# Reshaping a minibinder against a HAD hydrolase-like protein

A tryptophan sits in a loop at one end of the binding site on this HAD hydrolase-like protein from Bacteroidales. Nearby lie a cluster of acidic residues, a largely hydrophobic strand and a helix with nonpolar side chains. All structures and binding effects here are model predictions, and experiments might disagree.

Target: MFRQRGLSPADVVYIGDETRDVEACKKTGIPMIAVTWGMNNKTILASMKPEGIADSPDDLPGLISRIVSV

Starting 92-residue binder: SNYLIPIFGYELLSEEEKREFERLRAALEALLKSSPRIKMIIVKLPLGGLVAQMPAGSDEERRRRILRAKIELAKKAGREEAVEILEALLSQ

Predicted complex (target, then binder):
Amino acid sequence: MFRQRGLSPADVVYIGDETRDVEACKKTGIPMIAVTWGMNNKTILASMKPEGIADSPDDLPGLISRIVSV
Amino acid sequence: SNYLIPIFGYELLSEEEKREFERLRAALEALLKSSPRIKMIIVKLPLGGLVAQMPAGSDEERRRRILRAKIELAKKAGREEAVEILEALLSQ
């Protein structure tokens, strides 16, 4: 569980590069943005259906903004 | 508004990568300051850094950077057997 005191999964965004990150975030309800320039490639990460996929660090603010507007 | 941006792997970045990440950090802080819902962004930086986005016939350079970063993490964690295996992979 990734919750800190006073936070719920909906208050958190996780940014990571492995399918294990996507799996853990799905189990806890934390929205996750997968980055494709790390350990796992884009095809594998996309198959896990994370909340967002970033091909560049410059993509991250826009993806996070989309998540918070839901 | 209380917010947090824990960053894992920052100390493994090159100085150029740190500068690029600091621009990202500033943008994320601005977004969090204006956001009513998100209280925390957890960042697990990939080994090999932010500048590794360039498509390169340099997959070997990326592989070596990732291996070197993993070696440093293993050394810091006192995992001597892992260091030995990773160093062998780097020498190939």

The binder's first strand pairs with the target's V12–G16 strand, and its first helix rests on the target's P57–V68 helix. Every substitution is in the binder, and each mutant is compared with the template, the best design so far.

## I38→L and L73→A

Q: Loop residue I38 touches the target's D11, V13 and V68, while L73 in helix 2 has no steady target contact. What do leucine and alanine do?

A: Predicted affinity is higher, and this mutant becomes the template. The pose shifts, with L38 trading target D11 for V12. Leucine may suit this nonpolar patch, though A73 could contribute indirectly.

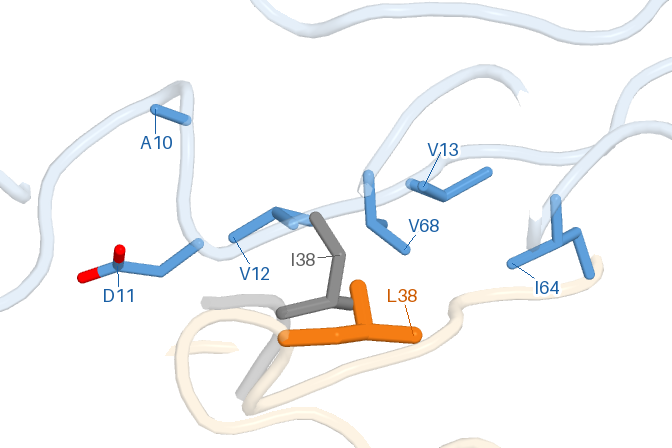
I38→L near target V12, V13 and V68, with the old side chain gray, the new one orange and target residues blue. The close-ups each come from a single predicted structure, whose polar contacts are dashed; the discussion ignores those that don't recur across predictions.

## L38→I and I42→V

Q: L38 meets target V12, V13 and V68. I42, in strand 1, lies against target V12 and Y14 and forms backbone hydrogen bonds with V13 and I15. What if isoleucine returns and I42 shrinks?

A: The mutant has lower predicted affinity and no reliable pose. Either substitution could loosen the packing.

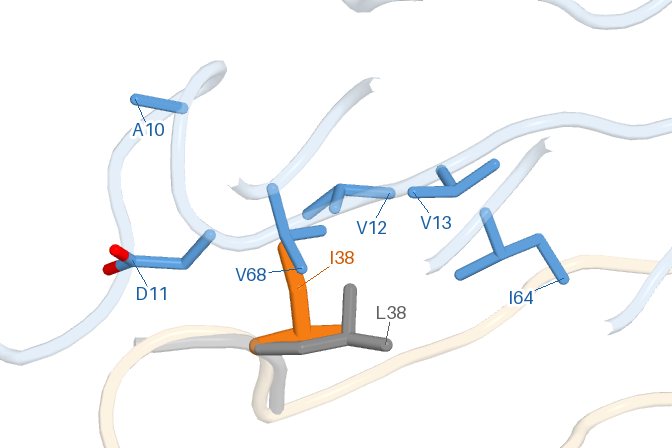
L38→I near target V12, V13 and V68.

## L24→M and L45→N

Q: L24 in helix 1 rests on target L60 and P61, and L45 in strand 1 only grazes target W37. How do methionine and asparagine fare?

A: Predicted affinity is much lower, and the binder cannot be placed confidently. Added flexibility or lost hydrophobic bulk might be responsible.

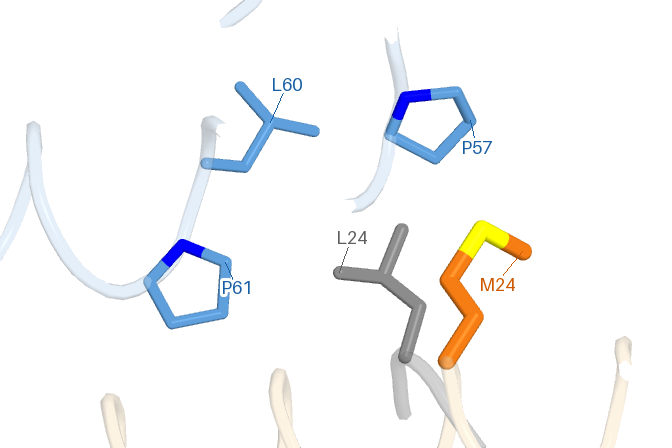
L24→M overlaid on the template's pose, beside target P57, L60 and P61.

## L4→S, K18→R, L24→Y and A27→R

Q: Loop residue L4 and helix 1 residue K18 make no lasting target contact. L24 touches target L60 and P61, and its neighbor A27 touches P61. What happens when all four change?

A: Together they give higher predicted affinity and are carried forward. In a shifted pose, Y24 lies on target P57 and L60, while R27 keeps P61 and forms a salt bridge with target D58. Binder L47 and D59 also reach the target's M39–N41 stretch. The ring and the charge pair plausibly help, but neither is tested alone.

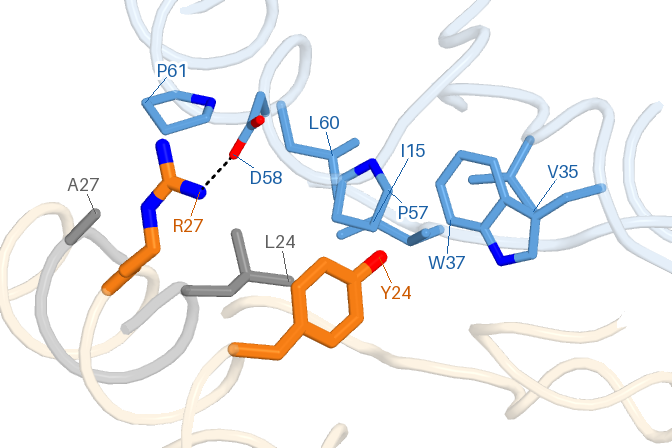
L24→Y and A27→R near target W37, P57, D58, L60 and P61.

## I41→P and I42→T

Q: In strand 1, I41 leans on target I15 and I42 on target V12 and Y14. Can proline and threonine stand in?

A: Predicted affinity falls far lower, with no dependable pose. Proline lacks a backbone NH and tends to disrupt strands, while threonine adds polarity to a greasy patch. Both may hurt.

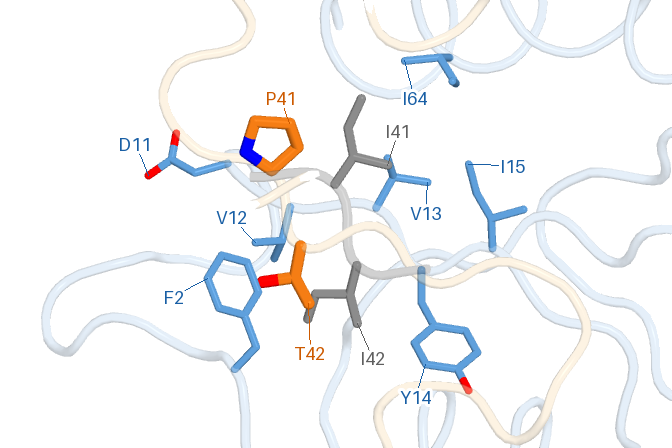
I41→P and I42→T near target V12, V13, Y14 and I15.

## I42→W

Q: I42 covers target V12 and Y14. How does a large aromatic ring compare?

A: It brings lower predicted affinity. W42 keeps the backbone bonds and target Y14, and reaches target M1 and F2, but leaves V12. Binder R63 also loses its salt bridge to target E18. The added reach apparently does not replace isoleucine's fit.

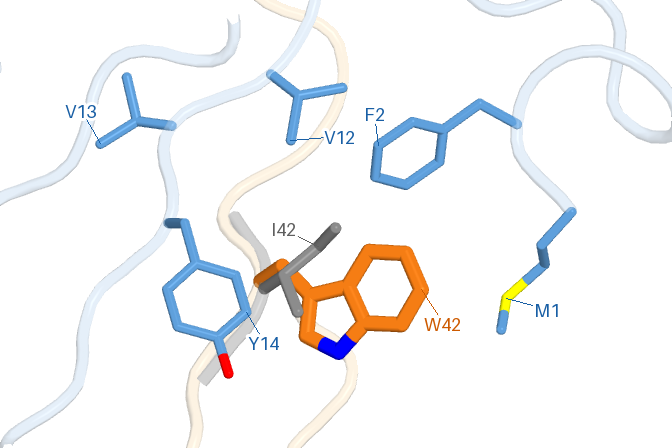
I42→W near target M1, F2, V12 and Y14.

## L31→W

Q: L31 in helix 1 sits against target P61 and I64. What does tryptophan do here?

A: Much lower predicted affinity results, and the pose is uncertain. The ring is probably too bulky for the space between the helices.

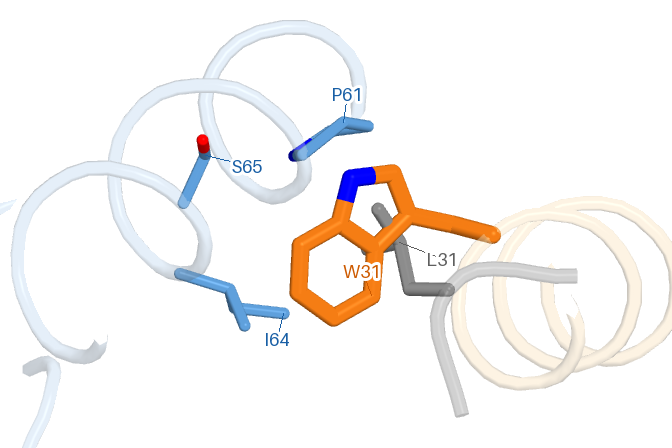
L31→W near target P61, I64 and S65.

## Q53→L

Q: Q53, in strand 2, has no consistent contact with the target. Does leucine make a difference?

A: Predicted affinity is much higher, making this the template. L53 also stays off the target, but the pose shifts. Binder K70 forms a salt bridge with target D11, binder P46 gains target G38, and binder R37 moves from target A10 and V68 to P9. Binder L38 leaves target V12. Leucine may firm up the binder's fold, though its contacts do not explain the gain.

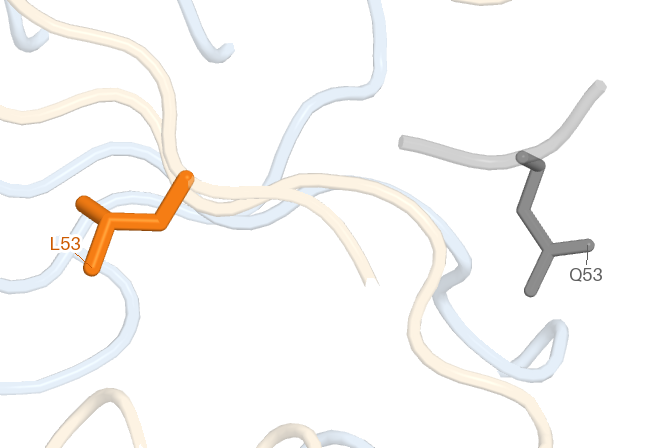
Q53→L with the old binder overlaid on the new pose and no target residue close enough to draw.

## I41→Y and I42→R

Q: I41 and I42 contact target I15, V12 and Y14. How does the strand take tyrosine and arginine?

A: No trustworthy pose emerges, and predicted affinity is far lower. Extra bulk and a partly buried charge could each disturb the paired strands.

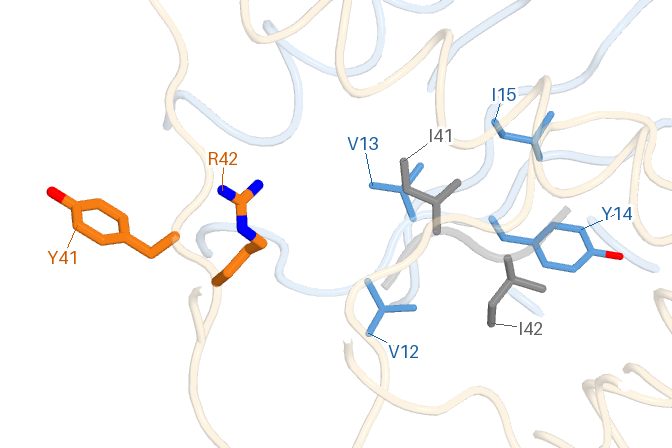
I41→Y and I42→R overlaid on the template's pose, beside target V12, V13, Y14 and I15.

## M40→Y

Q: M40 in strand 1 touches target V12 and makes backbone hydrogen bonds with target D11 and V13. What follows from tyrosine?

A: The mutant's predicted affinity is much lower, and its placement is unreliable. A rigid ring may not fit where flexible methionine does.

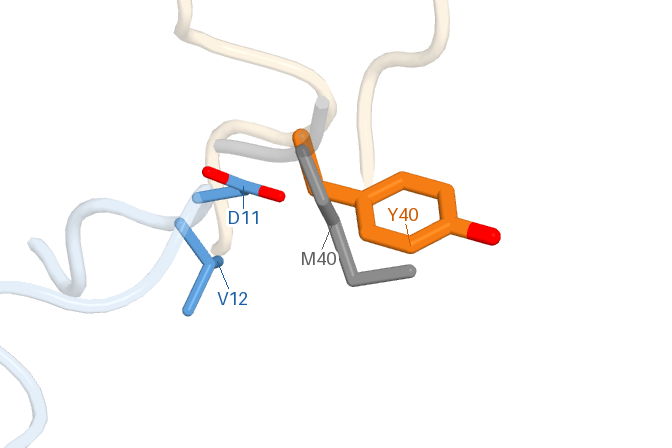
M40→Y near target D11 and V12.

## R37→F

Q: The binder's loop residue R37 lies against target P9. How does phenylalanine serve?

A: Predicted affinity ends up far lower, without a convincing pose. This probably exposed spot may prefer a polar side chain, but the P9 contact alone does not explain the loss.

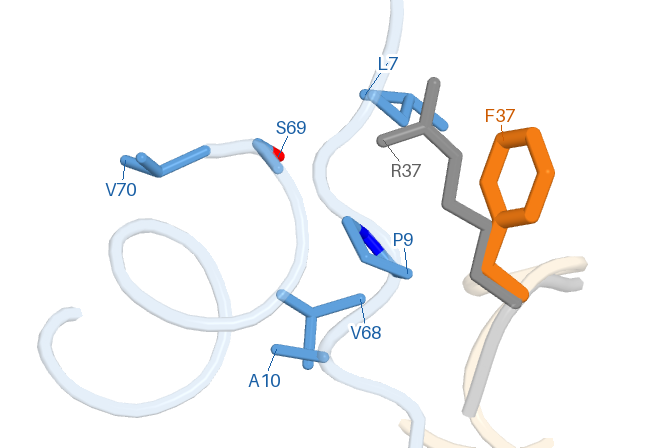
R37→F near target L7, P9, A10 and V68.

## I42→V

Q: I42 still spans target V12 and Y14. What does removing one carbon do by itself?

A: It leaves predicted affinity lower. V42 retains target Y14 and the backbone bonds but loses V12, and binder K70 loses target D11 and V12. Small gains at target L7 and A10 do not compensate. As with tryptophan, missing V12 may be the cost.

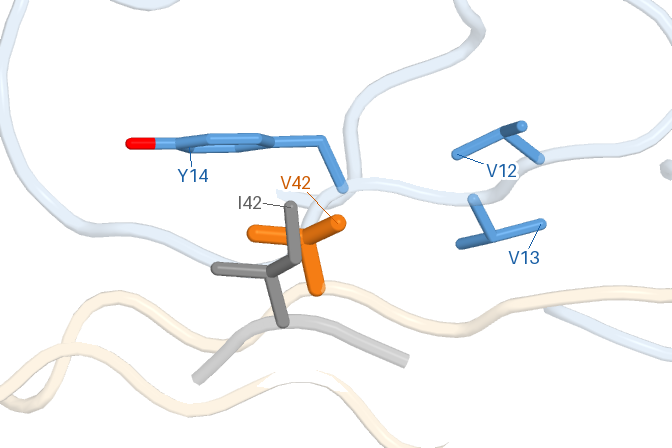
I42→V near target V12, V13 and Y14.

## Y24→F, K44→M, P46→D and A74→V

Q: Y24 now hydrogen-bonds to target W37 and touches it and L60. K44 in strand 1 meets target Y14 and pairs with E18, close to the like-charged R20. Loop residue P46 contacts target D17 and G38, and A74 in helix 2 contacts target T28. How does this combination fare?

A: Predicted affinity is much lower, and the pose moves. F24 loses target W37, M44 lacks the salt bridge, V74 leaves target T28, and D46 sits near the target's acidic D17 and E18. Repulsion and lost polar bonds probably add up, though their shares are unknown.

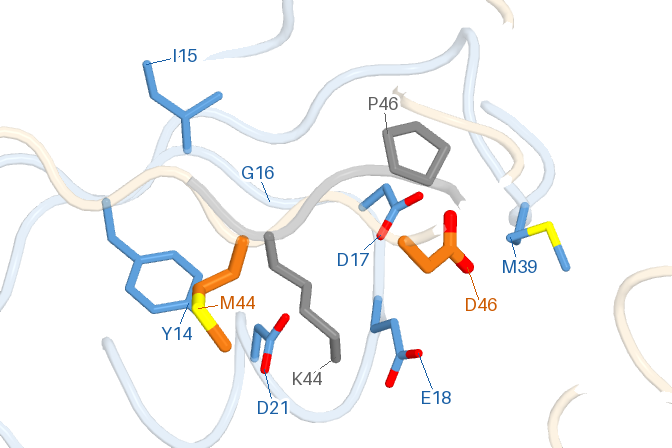
K44→M and P46→D near target Y14, D17, E18 and D21.

## K44→F

Q: K44 lies on target Y14, between the attraction of E18 and the repulsion of R20. What does a neutral ring do?

A: The result is far lower predicted affinity. F44 keeps target Y14 and the backbone bond to I15, but the salt bridge goes, as does binder L86's contact with target I30. Pairing with E18 seems to outweigh the nearness of R20.

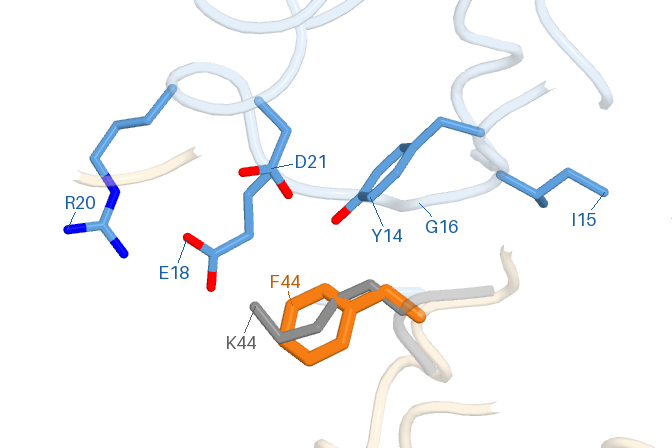
K44→F near target Y14, E18, R20 and D21.

## P46→N

Q: P46 nestles against target D17 and G38. How does uncharged, polar asparagine compare?

A: With asparagine, predicted affinity is much lower. N46 hydrogen-bonds to target E18 and binder K44 gains target D21, but the shifted pose costs binder Y24 its contact with target L60 and binder K70 its bridge to target D11. Proline's rigidity may hold the loop in place, which would also fit the aspartate mutant.

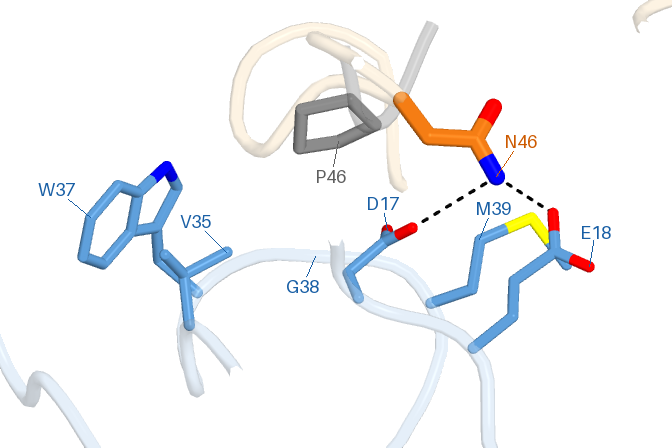
P46→N near target D17, E18, W37 and G38.

## L31→V

Q: L31 touches target P61 and I64. What does a smaller side chain do?

A: Predicted affinity is higher, and the substitution is kept. V31 touches only target I64, while binder L28 gains target L60. Less bulk may let the helices settle together, consistent with the tryptophan result.

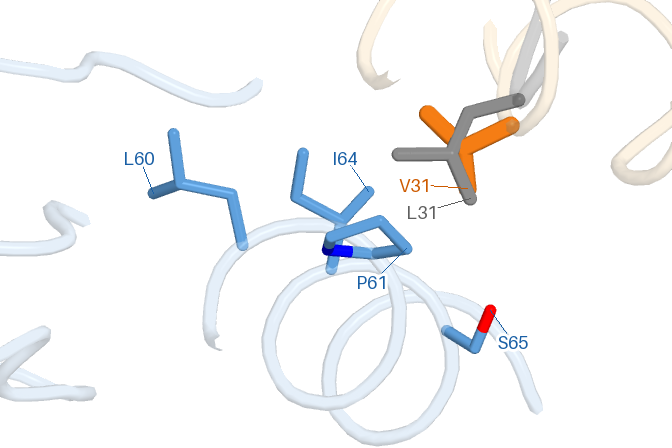
L31→V near target L60, P61, I64 and S65.

## What this target wants

The L31→V mutant is the best overall, with a confidently modelled interface and much higher predicted affinity than the start. It also carries L4→S, K18→R, L24→Y, A27→R, I38→L, Q53→L and L73→A.

Final binder: SNYSIPIFGYELLSEEERREFERYRARLEAVLKSSPRLKMIIVKLPLGGLVALMPAGSDEERRRRILRAKIEAAKKAGREEAVEILEALLSQ

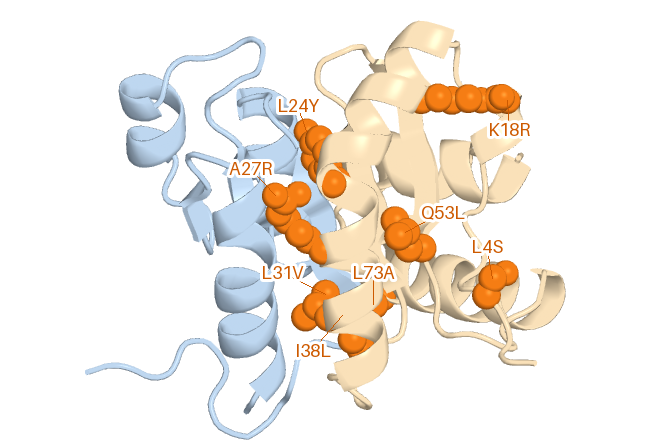
The final complex, with the target pale blue, the binder pale orange and side chains that differ from the start as orange spheres.

The predictions favor a binder strand paired with the target's D11–I15 backbone, carrying nonaromatic hydrophobic side chains at M40, I41 and I42. Beyond these, they favor a positive K44 facing target E18 and a rigid P46 against target D17 and G38. Binder R37 is best left in place, and L53 helps without touching the target.

Along the target's helix, the favored binder has a small hydrophobic V31 against I64. Its Y24 reaches target W37, R27 pairs with target D58 and L38 covers target V68, although these three arrive only in combinations.

The predictions argue against aromatic rings at binder positions 31, 37, 40, 42 and 44, against shortening I42 or replacing P46, and, less certainly, against proline or charge at 41 and 42 or an acid beside target D17 and E18.